Mutating a nanobody against ribosomal protein uL24

The target was uL24, a protein of the large ribosomal subunit, from a bacterium of the candidate phyla. Every structure and outcome described here came from computation, and none was checked by experiment.

Target sequence: MIKKGDKVKMLSGKDRGKTGKVSSVLSKADRTRVIVEGLNKVKKHQRPRKQGQKGQIIEVERAVDVSCVQLICPHCGKSTRIGHKIEGKVKARICKKCRAEIV

Starting nanobody: QVQLQESGGGLVQPGGSLRLSCAASGTGAFSYGVGWYRQAPGKERELVASIVYSGSTYYAESVEGRFTISRDNVKNTLYLQMNSLKPEDTAMYYCRDFWYDSWGQGTQVTVSS

In silico complex, binder last:
């Protein structure tokens, strides 16, 4: 599972191959999406906030499905899938390439 | 972007010790994960040791128990204490910041009798 603060690599889309920091994790039902800082931006027409002001086009970061990113392990620096280790009530993340525990 | 400068390499006899340093300049250095790599002539560059911000460490099997990675947050410097050096430890040693994918220029360690 990807957490806020992780460095991730984009696996698909217009930013494929780029890396960035996870700023938000959005979980609903059985679907998890993430927002990666500076990546997966879309243009949005922002309506005027007061009558008489002009609208503007801004860029906002759009969430991507968690399956579209891969963790950069802080211990080995490689893009990796995440394993899990359950010890009692604690679920730890394990790098599948170097097998280090990822906090 | 960060800049990394290694130092502390040299010639040492088998069984000896060296302490490598990697000085970082730039905002956010060592904030995610950082490690020491080495490359012997004709071989691929390999990860030797790494440390994450929380202080958790990783060591390659070939150096575990002999090498210790540490850092000084005041000096913004990464260290590798190398004890019980063997001829097979001879290599160019590099530090790498895993957030920026930055490398230093390397420092040579030569272990020979």
């Amino acid at each position: 599972m990807i957490k806020k603060g992780d460095k991730v690599k984009m696996l698909s889309g217009k930013d494929r191959g780029k890396t960035g920091k996870v700023s938000s994790v959005l979980s609903k039902a059985d679907r998890t999406r993430v927002i990666v800082e500076g990546l997966n931006k879309v243009k949005k027409h922002q309506r005027p906030r007061k009558q008489g002001q002009k609208g503007q086009i801004i860029e906002v970061e759009r969430a991507v499905d968690v399956s579209c990113v891969q963790l950069i392990c802080p211990h080995c620096g490689k893009s990796t899938r995440i394993g899990h280790k359950i010890e009692g009530k604690v679920k730890a993340r394990i790098c599948k390439k170097c097998r280090a525990e990822i906090v | 972007q960060v800049q990394l400068q290694e130092s502390g390499g040299g010639l040492v006899q088998p069984g000896g010790s060296l302490r490598l340093s990697c000085a970082a300049s730039g905002t956010g250095a060592f904030s995610y994960g950082v490690g020491w790599y080495r490359q012997a002539p004709g071989k691929e560059r390999e990860l030797v040791a790494s440390i994450v911000y929380s202080g958790s460490t990783y060591y390659a099997e070939s150096v575990e128990g002999r090498f210790t990675i540490s850092r000084d947050n005041v000096k913004n410097t990464l260290y590798l204490q190398m004890n019980s050096l063997k001829p097979e430890d001879t290599a160019m040693y590099y530090c790498r910041d895993f957030w920026y994918d930055s490398w230093g220029q390397g420092t040579q360690v030569t272990v020979s009798s």

The starting design, a single antibody domain of 113 residues, had no reliably modelled position on the target. Each trial made one mutation in the best design so far, called the incumbent, and was compared with it. Residues are numbered sequentially along each chain, not by an antibody scheme.

Trial 1. Tyr100Phe, in the binder's CDR3 loop, left predicted binding about the same. Removing the tyrosine hydroxyl kept the aromatic ring, and the nanobody still could not be placed with confidence, so there were no contacts to compare. The starting design remained the incumbent.

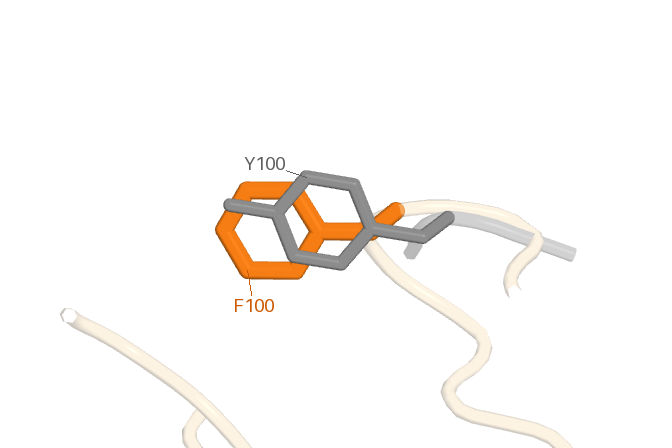
Tyr100Phe with no target residue near enough to draw; close-ups show the old side chain in gray, the new one in orange and target residues in blue. In every panel, a dashed line is a polar contact in that particular model; the text counts only contacts that most of the models share.

Trial 2. With Gly33Leu in CDR1, computed binding went down. Leucine added a branched hydrocarbon where there had been no side chain, but neither design had a dependable pose, so contacts could not explain the decline. Gly33 stayed.

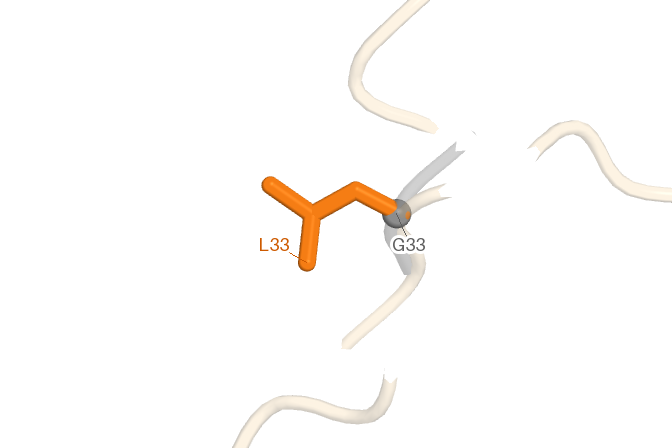
Gly33Leu, with the old binder laid onto the new pose and no target residue within drawing range.

Trial 3. Arg96Gly, at the base of CDR3, made the modelled interaction far stronger. The nanobody now took up a defined position, although Gly96 itself made no consistent contact with the target. The benefit was therefore probably indirect: the long, positively charged arginine may have obstructed the approach or held CDR3 in an unsuitable shape. This variant became the incumbent.

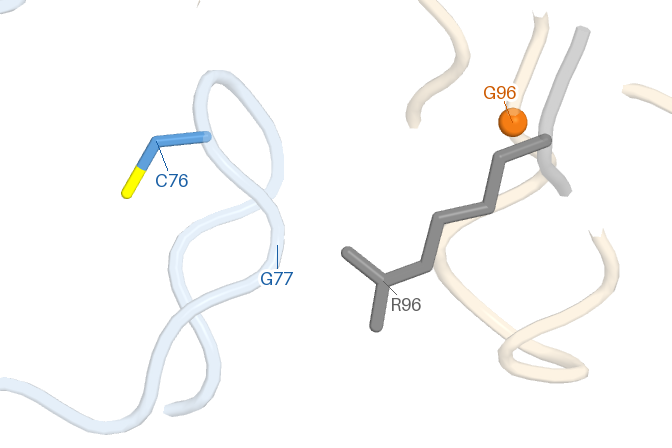
Arg96Gly beside target residues Cys76 and Gly77.

Trial 4. Tyr58His, in CDR2, scored above the incumbent. The tyrosine had rested against the target's His75 and Ala100 and formed a hydrogen bond to the backbone of its Cys98. Histidine kept all of this and also packed against Cys98. The smaller ring, still capable of hydrogen bonding, may have fitted more closely there. His58 was carried forward alongside Gly96.

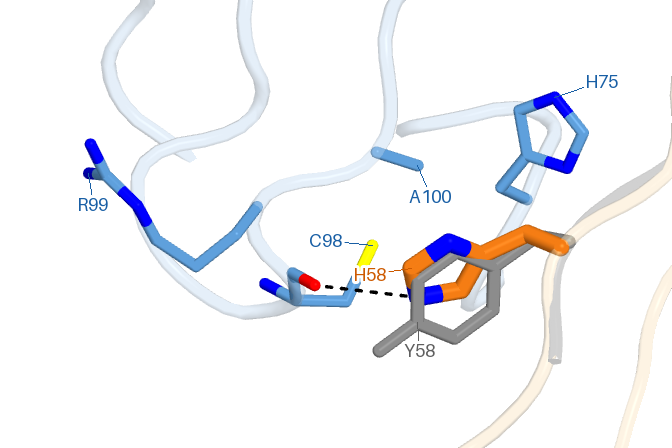
Tyr58His with the target's His75, Cys98, Arg99 and Ala100.

Trial 5. The predicted effect of Trp99Pro, in CDR3, was strongly negative. The binder's Trp99 had lain against the target's Lys7 and Lys21, while its backbone made a hydrogen bond to Lys7. With proline, the pose became uncertain. Proline restricts the backbone and lacks an amide hydrogen, so it may have disrupted that bond as well as removing the large ring. The mutation was discarded.

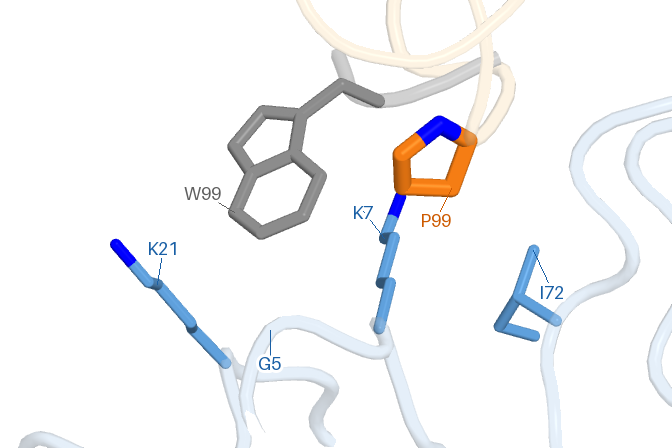
Trp99Pro laid onto the earlier design's pose, with target residues Gly5, Lys7, Lys21 and Ile72.

Trial 6. Gly33Trp made predicted binding much weaker. In the incumbent, this CDR1 glycine just grazed the target's Pro74, whereas the tryptophan variant had no reliable placement. A residue with few contacts can still matter, and glycine probably left room for the target to come close. The incumbent was unchanged.

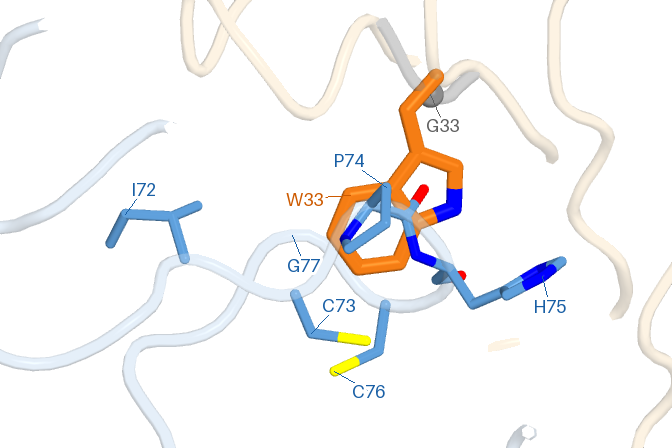
Gly33Trp laid onto the earlier design's pose, beside the target stretch from Ile72 to Gly77.

Trial 7. Gly33Phe scored far below the incumbent. The light contact with the target's Pro74 again gave way to an uncertain pose. Leucine, tryptophan and phenylalanine had now all fared worse than glycine, suggesting that this position had little room for bulk or needed glycine's backbone flexibility. Gly33 was retained.

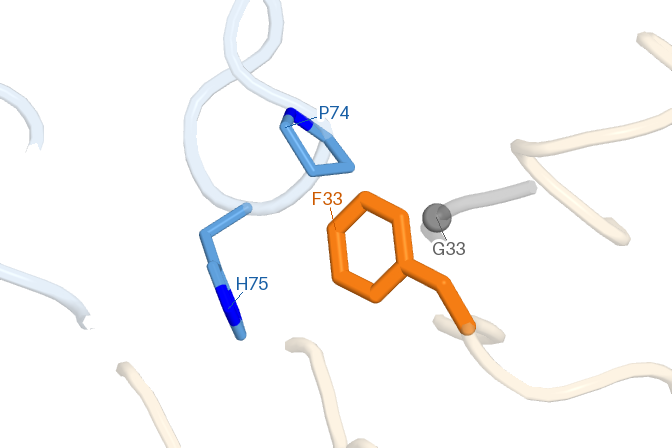
Gly33Phe near the target's Pro74 and His75.

Trial 8. Under Trp99Gly, the modelled interaction got weaker. The CDR3 backbone kept its hydrogen bond to the target's Lys7, but the packing against Lys7 and Lys21 disappeared. Lysine has a hydrocarbon stem beneath its charged tip, and covering those stems was probably what the tryptophan side chain contributed. The loss was milder than with proline, consistent with the surviving backbone bond, and Trp99 stayed.

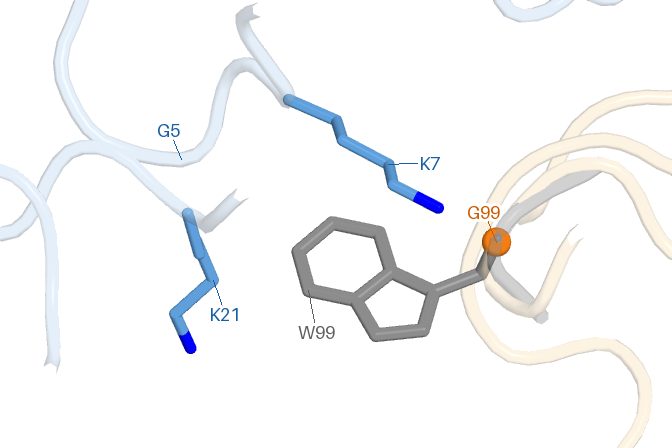
Trp99Gly with target residues Gly5, Lys7 and Lys21.

Trial 9. Computed binding fell sharply with Phe98Gln in CDR3. The binder's phenylalanine had packed along the target's Pro74, His75, Cys76 and Gly77. Glutamine preserved the backbone hydrogen bond to Lys7 and added hydrogen bonds to the backbones of His75 and Gly77, but packed only against Pro74 and Gly77. Elsewhere, the binder's Tyr37 stopped packing against Cys76, and its Ser50 lost a hydrogen bond to the His75 backbone. The new polar contacts apparently could not replace a ring that helped seat this whole stretch, so Phe98 was kept.

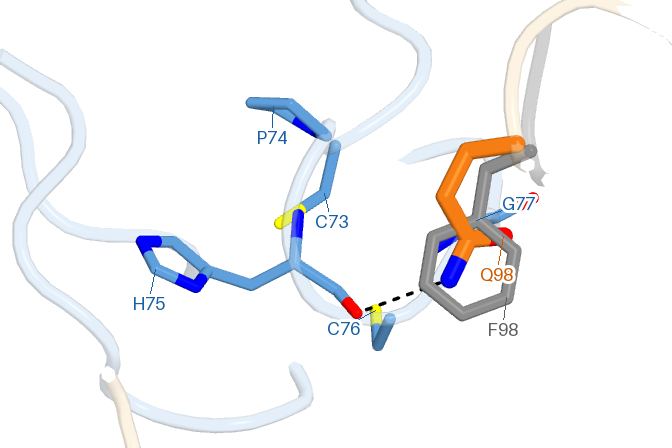
Phe98Gln against the target segment from Cys73 to Gly77.

Trial 10. Ser50Gln, in CDR2, had a large negative predicted effect. Serine had nestled against the target's His75, hydrogen bonding to both its backbone and its side chain. The glutamine variant could not be positioned reliably. Although glutamine is also polar, it was probably too long for a spot that suited a short hydroxyl group. The incumbent stood.

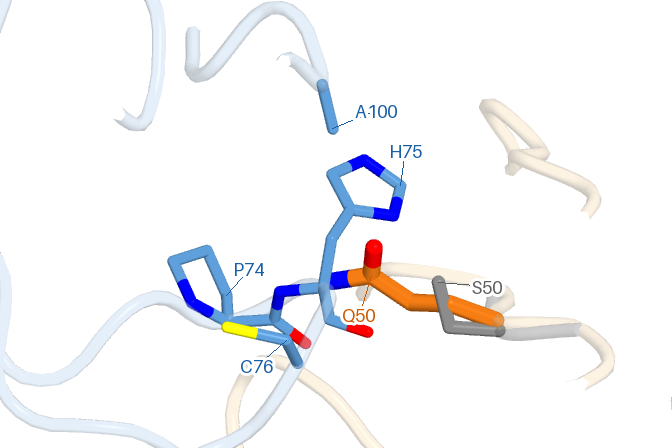
Ser50Gln laid onto the earlier design's pose, with the target's Pro74, His75, Cys76 and Ala100.

Trial 11. Predicted binding was stronger with Val52Ile in CDR2. Both residues packed against the target's Pro74 and His75, and the neighbouring binder residue Tyr53 now reached Pro74 too. Isoleucine keeps valine's branched shape and adds one carbon, which may have filled the space better and settled the loop against the target. The new incumbent carried Ile52, His58 and Gly96.

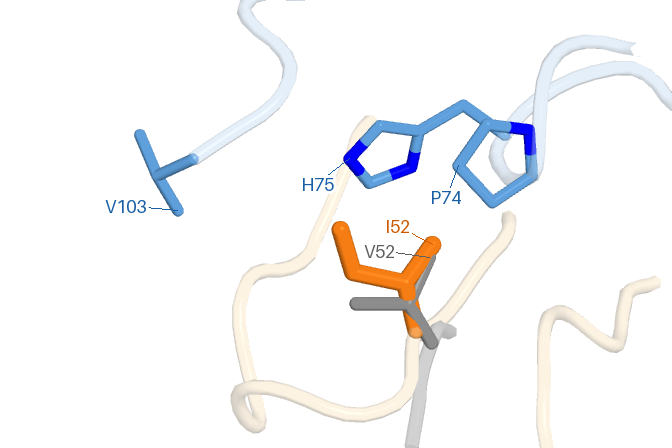
Val52Ile with target residues Pro74, His75 and Val103.

Trial 12. Tyr100Phe, now made in a design with a defined pose, scored level with the incumbent. Either ring only brushed the target's Lys7, so the hydroxyl seemed to matter little at this edge of the interface. Tyr100 remained.

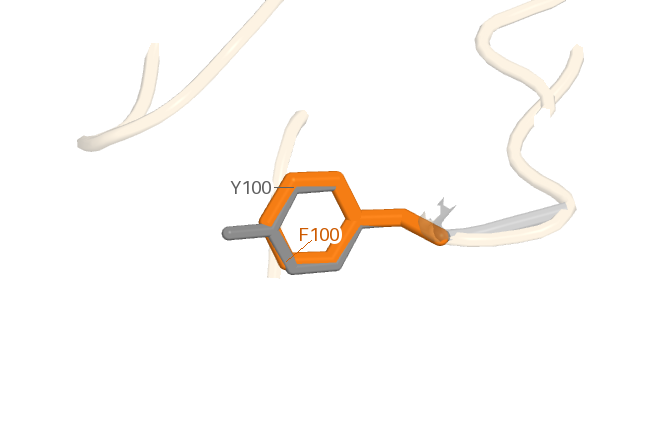
Tyr100Phe, with no target residue close enough to be shown.

Trial 13. Trp99Leu left the modelled interaction essentially unchanged. Leucine maintained both the backbone hydrogen bond to the target's Lys7 and the packing against Lys7 and Lys21. Taken with the glycine and proline results, this suggested that the position needed a sizeable nonpolar side chain on an ordinary backbone, though not necessarily an aromatic one. With no clear gain, Trp99 was kept.

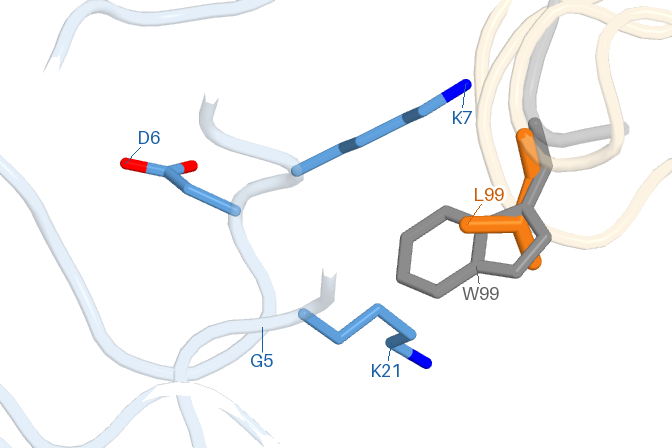
Trp99Leu with the target's Gly5, Asp6, Lys7 and Lys21.

Trial 14. After Thr57Leu in CDR2, computed binding held roughly steady. Threonine and leucine each made only glancing contact with the target's His75, so the extra hydrocarbon apparently found nothing useful to cover. The mutation was not adopted.

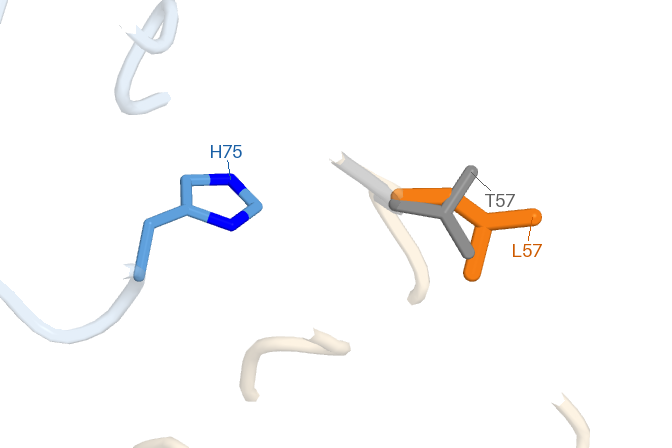
Thr57Leu near the target's His75.

Trial 15. Gly33Trp, this time alongside Ile52, made the modelled interaction much weaker. As before, glycine's slight contact with the target's Pro74 was replaced by an unreliable pose. The change in CDR2 had evidently not made CDR1 any more tolerant of a large ring, and Gly33 stayed.

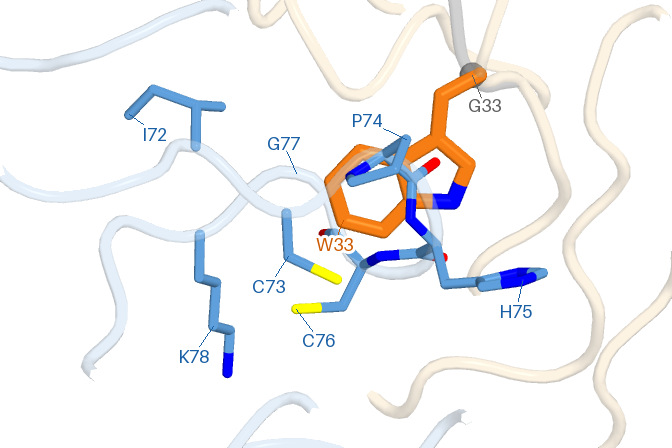
Gly33Trp laid onto the earlier design's pose, beside target residues Ile72 to Lys78.

Trial 16. Phe98Asp scored far below the incumbent. Phenylalanine had covered the target from Pro74 to Gly77 and made a backbone hydrogen bond to Lys7, while the aspartate variant lacked a dependable pose altogether. A short, charged side chain could probably neither supply that packing nor tolerate being shielded from water. As with glutamine, the polar replacement was dropped.

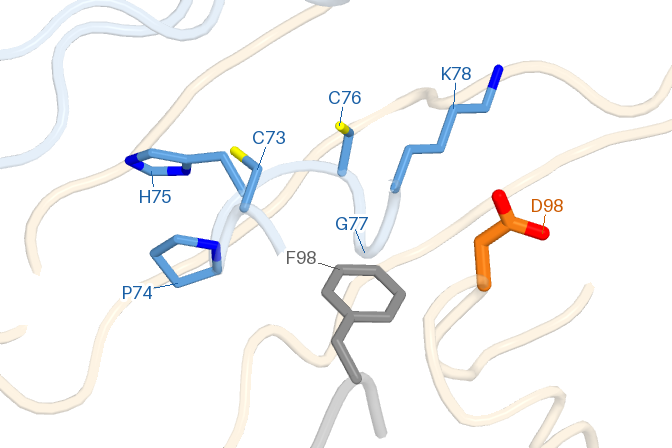
Phe98Asp laid onto the earlier design's pose, beside target residues Cys73 to Lys78.

The best design overall was the one from trial 11, combining Val52Ile, Tyr58His and Arg96Gly. Its predicted binding was far stronger than that of the starting nanobody, and its interface was modelled with confidence.

Final nanobody: QVQLQESGGGLVQPGGSLRLSCAASGTGAFSYGVGWYRQAPGKERELVASIIYSGSTHYAESVEGRFTISRDNVKNTLYLQMNSLKPEDTAMYYCGDFWYDSWGQGTQVTVSS

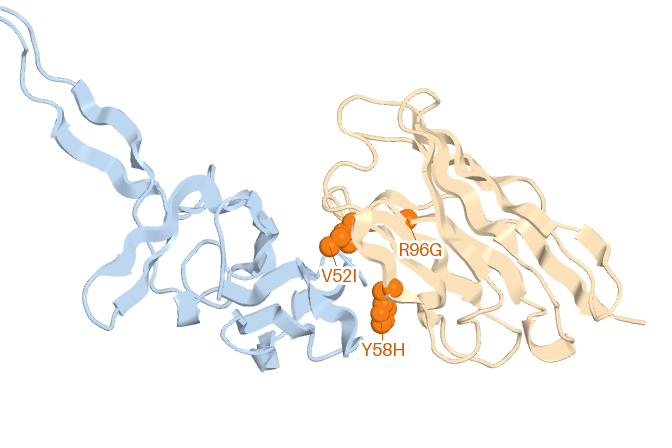
The whole final complex, with the target in pale blue, the binder in pale orange and the side chains that differ from the start as orange spheres.

The predictions favored a binder that closely surrounded the target's Pro74, His75, Cys76 and Gly77. Binder Phe98 spanned that stretch, Ile52 covered Pro74 and His75, and Tyr53 also met Pro74. A short, polar Ser50 hydrogen bonded to His75, while His58 packed against His75 and Ala100 and bonded to the backbone of the target's Cys98. From the framework, Tyr37 and Leu47 rested against Cys76, with Tyr37 also bonding to its backbone, though neither was mutated.

A second patch centred on the target's Lys7, which formed hydrogen bonds with the backbones of binder residues 98 and 99. Tryptophan or leucine at 99 covered Lys7 and Lys21. The binder's Tyr32, also never mutated, linked the two patches by packing against Asp6, Lys7 and Pro74 and bonding to the backbones of Lys7 and Ile72.

In short, the predictions favored glycine at binder positions 33 and 96, serine at 50, isoleucine at 52, histidine at 58, an aromatic ring at 98 and a sizeable nonpolar side chain at 99, while the swaps tried at 57 and 100 made little difference. They argued against bulk at 33, a longer side chain at 50, arginine at 96, polar or charged replacements at 98, and glycine or proline at 99.